The target is a cytochrome c biogenesis protein from an unclassified Picosynechococcus, a cyanobacterium; the sequence used may be only one of its domains. The binder is an antibody Fv, a heavy variable domain (H:) paired with a light one (L:), each numbered sequentially along the chain.

Target sequence: MVENQAIAVVTTTETLAEAQRIAEALVAEKLIACAQIKPIDSIYRWQGEVQNSSEFQIVCKTIASNYQAIEAAIVANHSYELPEIYGIALTHGYEPYLNWIAANSNNVPSGKDAETEGRGDRE

Starting design: VH: QVQLVQSGAEVKKPGASVKVSCKVSGYSLSKLIVHWVRQAPGKGLEWMGGFKSRIGYTIYAQKFQGRVTMTEDTSTDTAYMELSSLRSEDTAVYYCATGKGYRLLNLKIAPWGRGTLVTVSS VL: QSALTQPPSASGSPGQSVTISCTGTSSDIGSSDEVSWYQQHPGKAPKLMIYEVSKRASGVPDRFSGSKSGNTASLTVSGLQAEDEADYYCSSVRIVPPEIVFGTGTKVTVL

This is the structural model for those sequences.
């Protein structure tokens, strides 16, 4: 538990459907314990003008060791060319909740057990 | 229109490496997603990985993780796939294929190169 | 990596219809509209026919149509012609791990 820092991984999508699809896959595969999705307004400069866009923020609760797998899944499936993705360490927290995050973030990638040559590895 | 020209056929011994090239013309490589897909003789298509050229981000299929390297040279608009520790099972036609847009796992994949036959024999 | 399941062959006479199934899982075909179909003639590269389940690629005749229901996608070739004799591959994606998966392939024979 302590050896794996609890973190929040944040990303932003254009649509709720995209956010839900990504979050649902990450939870189903136990890469994250949970995700919160909320509508946001994004303010940025584009073509010399300040823009305002409606987007959806995903806040994923997970452990630090899952970050790279989460990043790869988001980047591969994201509609933006350069998606916003970053992690924030949960340096303090309600300990039962932090323990729950770790207990529900125990992904075993499908190919990782393939070091055994059985039916889990195809070539 | 985007055109893909792949390097010529190669014969390799087990344990060697091969580096296949894919030259892009009619469009800038820096604006493309490049996929590498192989096909063993008489067999189906197998995705090896893909590369988002705009940001230099690569995702390898887990089966090939550790053996495959995908690189690019944007000054020559050429993509490369290198496969190491070759075995006879790696005998296949290796295709490069492209997509436009931003999502790497978008299956509107066209055009495809003509393929590069790599034969691994002892 | 598990391939999507297709019948190994299908056949029809000129003018008939052939439907090819492509069965995946709730993690690929069942979870997104990323479903494509590729046609491959012997010795040639694959050619994109259908993308996003049912959208025809540029230059593909409207006798090619795609659909899905649950975890199974289908390609229908109506008005079968001699040049339709080829191998057909479906494809979909998985989010975790991120990957493209292809079907096992179906050889279509025009009688």
């Amino acid at each position: 538990m302590v050896e794996n820092q609890a973190i929040a991984v944040v990303t932003t999508t254009e649509t709720l459907a995209e956010a839900q699809r990504i979050a649902e896959a990450l939870v189903a595969e136990k890469l994250i314990a949970c995700a919160q999705i909320k509508p946001i307004d994004s303010i940025y400069r584009w073509q010399g003008e300040v823009q305002n866009s409606s987007e959806f923020q995903i806040v994923c609760k997970t452990i630090a060791s899952n970050y790279q797998a989460i990043e790869a899944a988001i980047v591969a499936n994201h509609s933006y060319e350069l998606p916003e993705i970053y992690g924030i360490a949960l340096t303090h927290g309600y300990e039962p909740y932090l323990n729950w995050i770790a207990a529900n973030s125990n992904n075993v990638p499908s190919g990782k057990d393939a070091e055994t040559e059985g039916r889990g590895d195809r070539e | 229109q985007v055109q893909l020209v792949q390097s010529g056929a190669e014969v390799k011994k087990p344990g060697a490496s091969v580096k296949v090239s894919c030259k892009v013309s009619g469009y800038s490589l820096s604006k493309l997603i490049v996929h590498w897909v192989r096909q063993a003789p008489g067999k189906g298509l197998e995705w090896m990985g893909g590369f988002k050229s705009r940001i230099g981000y690569t995702i390898y299929a887990q089966k090939f993780q550790g053996r495959v390297t995908m690189t690019e040279d944007t000054s020559t608009d050429t993509a490369y796939m290198e496969l190491s520790s070759l075995r006879s099972e790696d005998t296949a036609v290796y295709y490069c294929a492209t997509g436009k847009g931003y999502r790497l796992l978008n299956l509107k994949i066209a055009p495809w190169g003509r393929g590069t036959l790599v034969t691994v024999s002892s | 990596q598990s391939a999507l399941t297709q019948p190994p062959s299908a056949s029809g006479s000129p003018g008939q219809s052939v439907t090819i199934s492509c069965t995946g899982t709730s993690s690929d075909i069942g979870s997104s509209d990323e479903v494509s179909w590729y046609q491959q003639h012997p010795g040639k590269a694959p050619k994109l026919m259908i993308y996003e389940v049912s959208k025809r690629a540029s230059g593909v005749p409207d006798r090619f149509s795609g659909s899905k229901s649950g975890n199974t996608a289908s390609l229908t070739v109506s008005g079968l012609q001699a040049e339709d004799e080829a191998d057909y591959y479906c494809s979909s994606v998985r989010i975790v791990p991120p990957e493209i998966v292809f079907g096992t392939g179906t050889k279509v024979t025009v009688l």

The site combined two helical stretches of the target, around Arg21 to Glu29 and Glu71 to Asn77, with the loop running from His78 to Pro83. Much of the helical surface was small and nonpolar (Ala25, Ala72, Ala73, Ala76), while Arg21, Glu29, Glu71 and Glu81 supplied charge. In the starting model, the heavy chain covered the loop and the second helix. H:Lys52 and H:Arg54 lay against target Glu81, H:Tyr57 hydrogen-bonded to Glu71, H:Tyr102 rested on Tyr80 and Glu81, and H:Leu104 and H:Leu105 met Ala76. The light chain used L:Ile95, L:Val96 and L:Pro98 to cover the alanines and their neighbors.

Nothing here was tested at the bench: structures and effects on binding alike are a model's predictions. Each round altered the best design so far, and its mutations were kept only if the result was predicted to bind better.

## Round 1: position H:55

The mutation was H:p.Ile55Arg. It was predicted to bind worse and was set aside. H:Ile55, in CDR-H2, had only grazed target Glu81, and the model could not place the arginine reliably. Opposite charges might have been expected to attract here, so the contacts do not explain the loss.

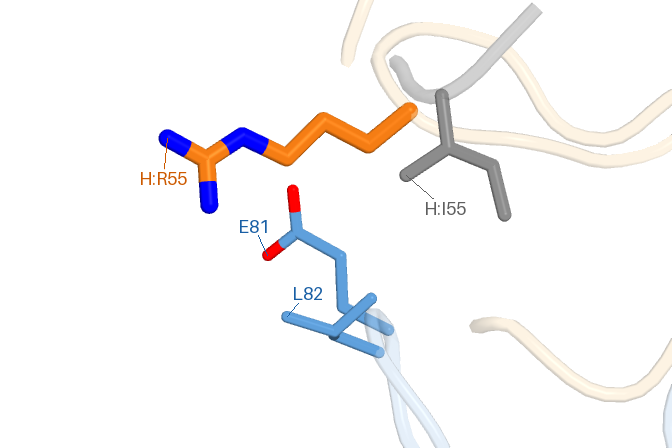
H:p.Ile55Arg near target Glu81 and Leu82, with the old side chain in gray, the new one in orange and target residues in blue. Each close-up shows one of several predicted models, with close polar atoms joined by dashes; some don't hold up in repeat predictions, and the text doesn't count them.

## Round 2: positions H:54, L:31, L:95 and L:98

This round combined H:p.Arg54Lys/L:p.Ser31Thr/L:p.Ile95Leu/L:p.Pro98Ser. Together they were expected to reduce affinity greatly, and none was kept. H:Arg54 had touched Glu81, L:Ser31 had brushed Arg21, L:Ile95 had covered Arg21, Ala25 and Asn77, and L:Pro98 had sat on Ala72, Ala73 and Ala76. No trustworthy arrangement emerged for the variant. Lysine keeps arginine's positive charge, so a lost charge at H:54 is an unlikely cause.

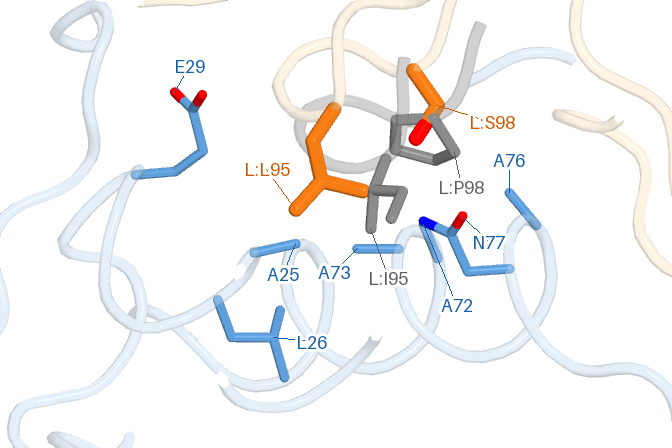
L:p.Ile95Leu and L:p.Pro98Ser beside target Ala25, Ala73, Ala76 and Asn77.

## Round 3: positions H:59, L:94, L:96 and L:98

Next came H:p.Ile59Phe/L:p.Arg94Ser/L:p.Val96Met/L:p.Pro98Trp. The set was predicted to bind far worse, leaving the best design so far unchanged. H:Ile59 had rested on Ala76, L:Arg94 had lightly met Asn77, and L:Val96 had filled a patch formed by Ala25, Leu26, Glu29 and Leu31. The new contacts were too uncertain to read. Three of the replacements were larger than the originals, so crowding may have contributed.

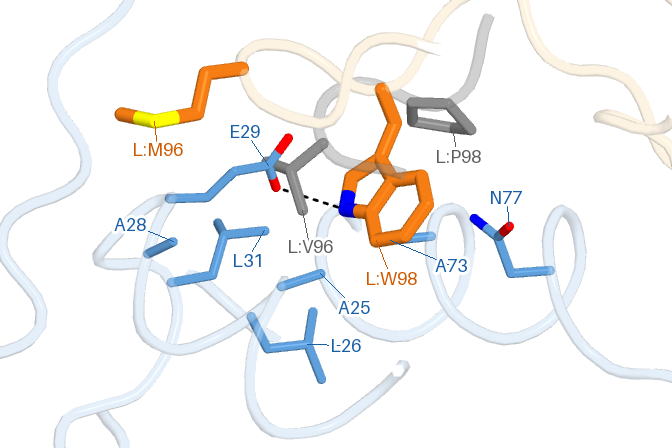
L:p.Val96Met and L:p.Pro98Trp beside target Ala25, Leu26, Glu29 and Ala73.

## Round 4: positions H:54, H:105, L:96 and L:98

The mutations were H:p.Arg54Asn/H:p.Leu105Ala/L:p.Val96Thr/L:p.Pro98Gly. A large drop in affinity was expected, and all four were discarded. H:Leu105 had both lain against Ala76 and shared a backbone-to-backbone hydrogen bond with it; the other three had held the contacts already described. The variant's own interface could not be modelled with confidence. Less nonpolar surface facing the alanines may have been part of the cost.

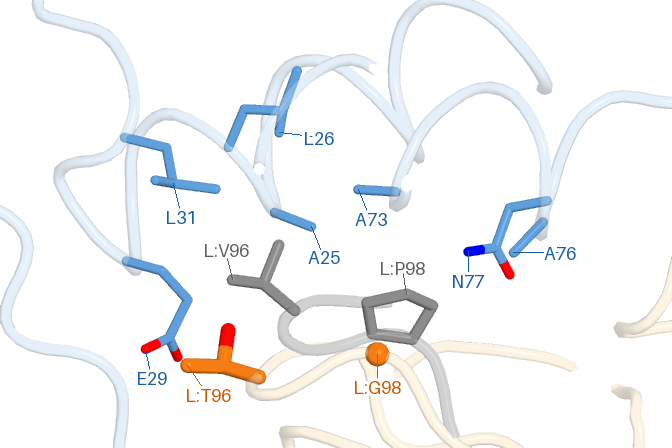
L:p.Val96Thr and L:p.Pro98Gly, laid onto the earlier design's pose, near target Ala25, Leu26, Ala73 and Ala76.

## Round 5: positions H:55, H:102, L:96 and L:98

Here the change was H:p.Ile55Pro/H:p.Tyr102Gly/L:p.Val96Ile/L:p.Pro98Gly. It was predicted to bind far worse, so the previous design stood. Glycine removed the whole side chain that H:Tyr102 had laid over Tyr80 and Glu81, a plausible part of the loss. Valine to isoleucine is a mild change by comparison, but the round cannot separate the four, and the variant's placement was unreliable.

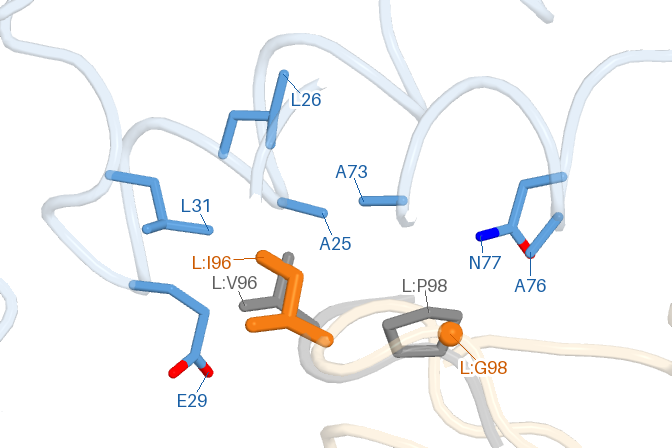
L:p.Val96Ile and L:p.Pro98Gly near target Ala25, Leu26, Ala73 and Ala76.

## Round 6: positions H:105, L:27, L:96 and L:98

The combination was H:p.Leu105Ile/L:p.Ser27Leu/L:p.Val96Glu/L:p.Pro98Ser. Affinity was expected to fall sharply, and the set was rejected. L:Ser27 had only skimmed target Glu29, whereas L:Val96 had rested firmly against it. A glutamate at L:96 would bring a second negative charge close to Glu29, which probably did not help. The model offered no dependable view of the new contacts.

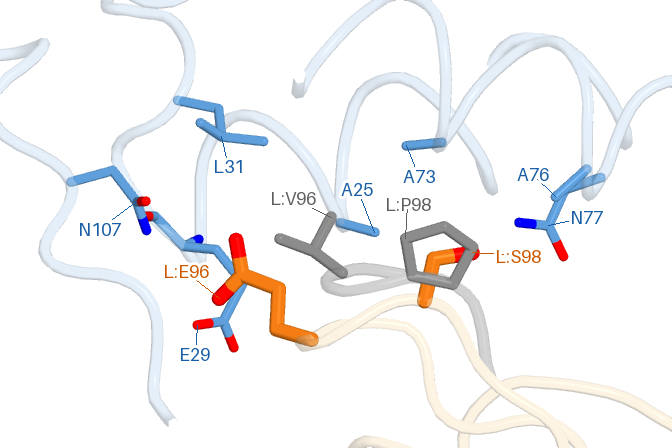
L:p.Val96Glu and L:p.Pro98Ser, laid onto the earlier design's pose, near target Glu29, Leu31, Ala73 and Ala76.

## Round 7: positions H:101, L:27, L:32 and L:98

This round tried H:p.Gly101Ser/L:p.Ser27Thr/L:p.Ser32Asn/L:p.Pro98Ile. It was predicted to bind far worse and was not carried forward. H:Gly101 had made no lasting contact, L:Ser32 had touched Arg21, and L:Pro98 had covered the alanines. Isoleucine is as nonpolar as proline, so polarity at L:98 does not account for the result. With no secure pose, the cause stayed open.

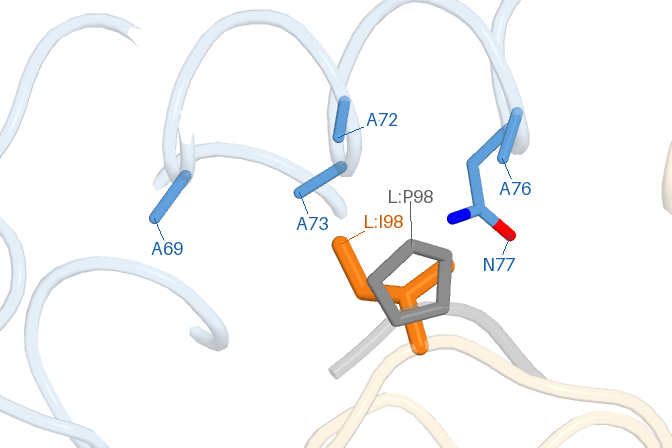
L:p.Pro98Ile, laid onto the earlier design's pose, near target Ala72, Ala73 and Ala76.

## Round 8: positions H:52 and H:103

The pair was H:p.Lys52Pro/H:p.Arg103Lys. It was predicted to bind better and became the best design so far. The contacts explain this poorly. Proline gave up the contact with Glu81 and the side-chain hydrogen bond to its backbone. Lysine at H:103 still covered Asn77 and His78, although its positive charge lay near that of target Arg21. Meanwhile, H:Tyr102 gained a hydrogen bond to Glu81, which may have offset some of the loss.

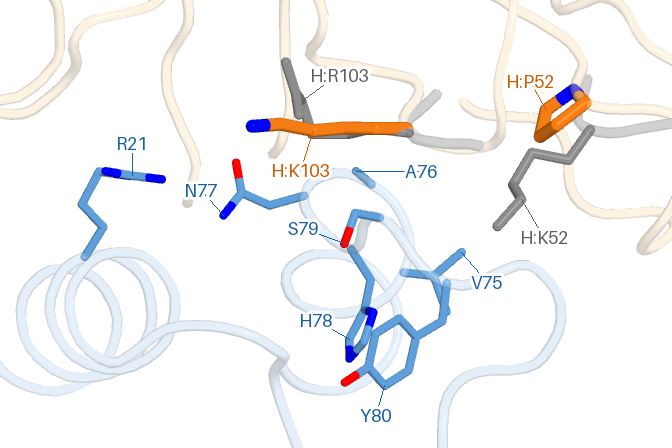
H:p.Lys52Pro and H:p.Arg103Lys near target Arg21, Asn77, His78 and Tyr80.

## Round 9: positions H:55, L:27, L:32 and L:95

The mutations were H:p.Ile55Tyr/L:p.Ser27Glu/L:p.Ser32Trp/L:p.Ile95Tyr. They were expected to reduce affinity greatly, and the round 8 design remained the best. Before the change, L:Ile95 had covered Ala25 and Asn77, while the other three had made only slight contacts. Glutamate at L:27 may have met repulsion from target Glu29, but no reliable pose was available to check this.

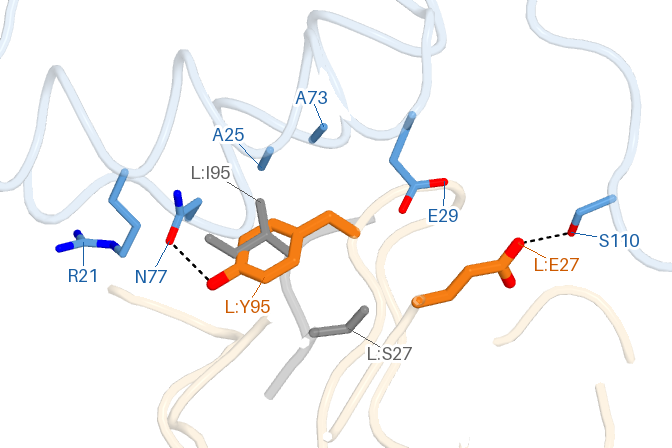
L:p.Ser27Glu and L:p.Ile95Tyr near target Arg21, Ala25, Glu29 and Asn77.

## Round 10: positions H:103 and H:105

Two mutations were made, H:p.Lys103Arg/H:p.Leu105Glu. The pair was predicted to bind far worse and was dropped. Arginine at H:103 merely restored the starting residue. Glutamate at H:105 put a charge where leucine had rested on Ala76, a poor match for a nonpolar neighbor and perhaps the greater burden. The new arrangement was not resolved, and neither mutation was tested alone.

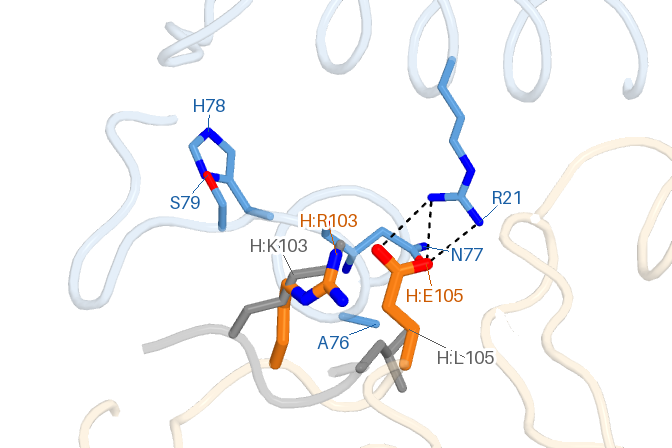
H:p.Lys103Arg and H:p.Leu105Glu near target Arg21, Ala76, Asn77 and His78.

## Round 11: positions H:57, H:102, H:104 and L:32

The set was H:p.Tyr57Met/H:p.Tyr102Thr/H:p.Leu104Val/L:p.Ser32Glu. It was predicted to bind worse, and the best design so far was retained. This time the new contacts could be read. Methionine kept Val75 but lost Ala72 and the hydrogen bond to Glu71. Threonine reached Ser79, Tyr80 and Glu81 without the hydrogen bond to Glu81. Valine still met Ala76 but lost their backbone hydrogen bond, and L:Glu32 only grazed Arg21 and Asn77. The missing hydrogen bonds probably contributed.

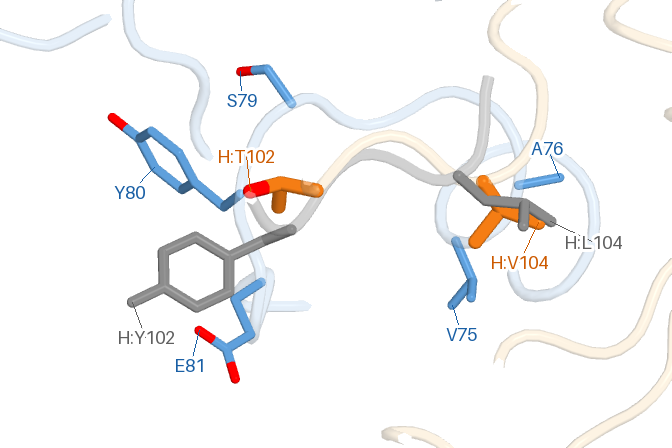
H:p.Tyr102Thr and H:p.Leu104Val near target Ala76, Ser79, Tyr80 and Glu81.

## Round 12: positions H:59 and H:103

The pair was H:p.Ile59Lys/H:p.Lys103His. A large loss of affinity was expected, and neither mutation was kept. H:Ile59 had lain on Ala76, and H:Lys103 on Asn77 and His78. A charged lysine is a weaker partner for alanine than isoleucine, which may explain part of the result. The variant's pose was too doubtful to show more.

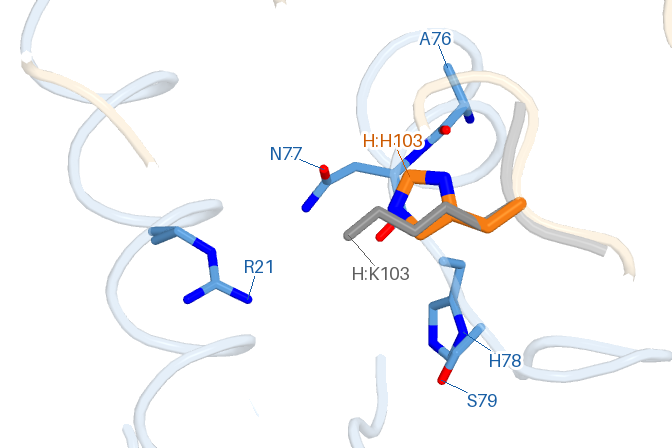
H:p.Lys103His, laid onto the earlier design's pose, near target Arg21, Asn77 and His78.

## Round 13: positions H:102 and H:103

Here H:p.Tyr102Phe/H:p.Lys103Asn were combined. The design was predicted to bind far worse and was abandoned. Phenylalanine kept the aromatic ring that had covered Tyr80 and Glu81 but lacked tyrosine's hydroxyl. Asparagine is shorter than lysine and uncharged, so it may have covered Asn77 and His78 less well. The model could not confirm this, nor can the two effects be separated.

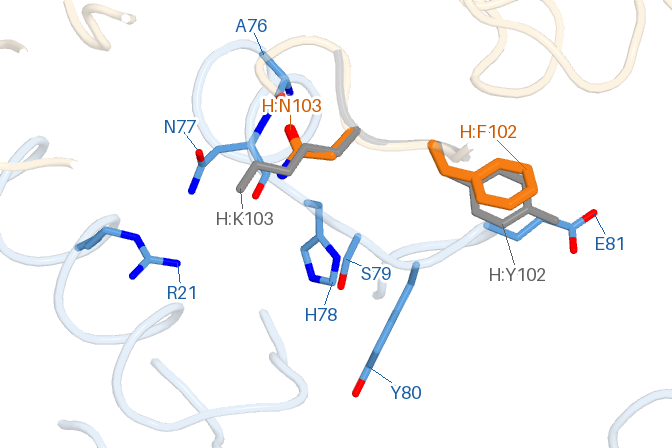
H:p.Tyr102Phe and H:p.Lys103Asn, laid onto the earlier design's pose, near target Asn77, His78, Tyr80 and Glu81.

## Round 14: positions H:52, H:56, H:99 and H:104

The mutations were H:p.Pro52Lys/H:p.Gly56Ser/H:p.Gly99Thr/H:p.Leu104Ile. Together they were expected to enhance affinity, and all four were carried forward. Lysine returned to H:52, where its side chain hydrogen-bonded to the backbone of Tyr80 and Glu81; these regained contacts may be part of the gain. Isoleucine at H:104 kept both its backbone hydrogen bond and its contact with Ala76. H:Ile59 now also reached Ala72, while positions 56 and 99 touched nothing before or after.

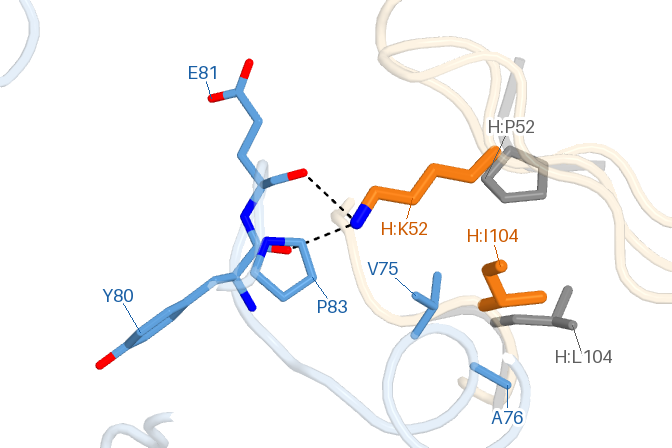
H:p.Pro52Lys and H:p.Leu104Ile near target Ala76, Tyr80, Glu81 and Pro83.

## Round 15: position H:106

The single mutation was H:p.Asn106Asp. It was predicted to bind better and was adopted. Neither residue made a steady contact with the target, and H:Tyr102 even lost its hydrogen bond to Glu81. The gain therefore belonged to this mutation, but the contacts do not show how it arose.

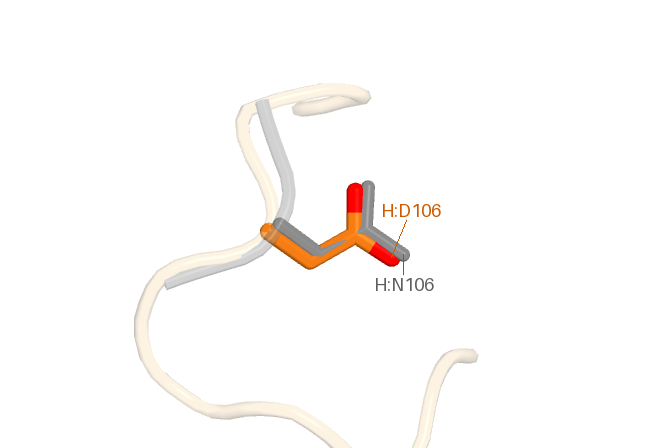
H:p.Asn106Asp, with no target residue close enough to be drawn.

## Round 16: position H:52

The mutation was H:p.Lys52Arg. It was predicted to bind far worse and was set aside. Arginine still touched Glu81 and hydrogen-bonded to its backbone, but the bond to the backbone of Tyr80 disappeared, even as H:Tyr102 regained its own to Glu81. Since both side chains are positive, charge is not the difference; arginine's bulkier end may have suited the spot less well.

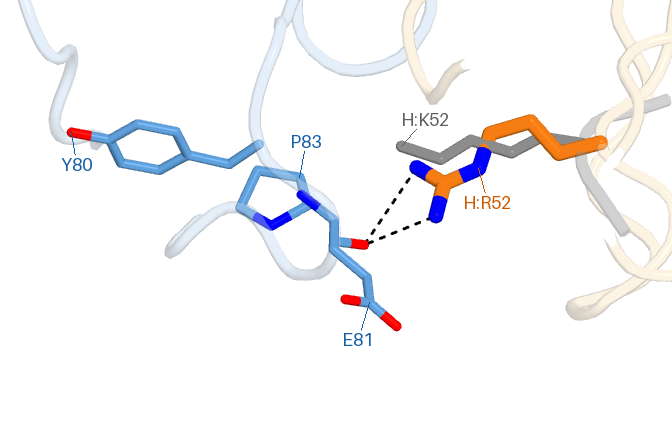
H:p.Lys52Arg near target Tyr80, Glu81 and Pro83.

## What this target wants from a binder

The overall best was the round 15 design, predicted to bind far better than the start, though its modelled interface earned only moderate confidence. It differed from the start by H:p.Gly56Ser/H:p.Gly99Thr/H:p.Arg103Lys/H:p.Leu104Ile/H:p.Asn106Asp.

Final design: VH: QVQLVQSGAEVKKPGASVKVSCKVSGYSLSKLIVHWVRQAPGKGLEWMGGFKSRISYTIYAQKFQGRVTMTEDTSTDTAYMELSSLRSEDTAVYYCATTKGYKILDLKIAPWGRGTLVTVSS VL: QSALTQPPSASGSPGQSVTISCTGTSSDIGSSDEVSWYQQHPGKAPKLMIYEVSKRASGVPDRFSGSKSGNTASLTVSGLQAEDEADYYCSSVRIVPPEIVFGTGTKVTVL

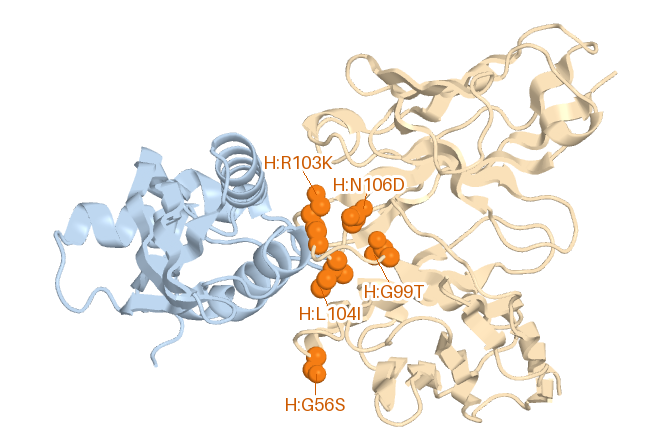
The whole final complex, with the target in pale blue, the binder in pale orange and side chains that differ from the start as orange spheres.

Against the target's loop, the predictions favored lysine at H:52, with its reach to the backbone of Tyr80 and Glu81. Arginine there, tested alone, was strongly disfavored. H:Arg54 paired with the charge of Glu81, and H:Tyr102 covered Tyr80 and Glu81; glycine, threonine and phenylalanine at H:102 all appeared in losing sets. Lysine at H:103 accompanied a gain, and every set replacing it lost.

Against the helical alanines, the favored side chains were nonpolar: isoleucine at H:59 and H:104, leucine at H:105, and isoleucine, valine and proline at L:95, L:96 and L:98. H:Tyr57 added a hydrogen bond to Glu71. No replacement tried at L:96 or L:98 was favored, whether small, large, polar or nonpolar, but each came with other mutations, so the blame is shared.

The predictions advised against arginine at H:55, shown alone, and, less certainly, against charge facing the alanines or extra negative charge near Glu29. Aspartate at H:106 was favored by itself, a reminder that a position without contacts can still matter.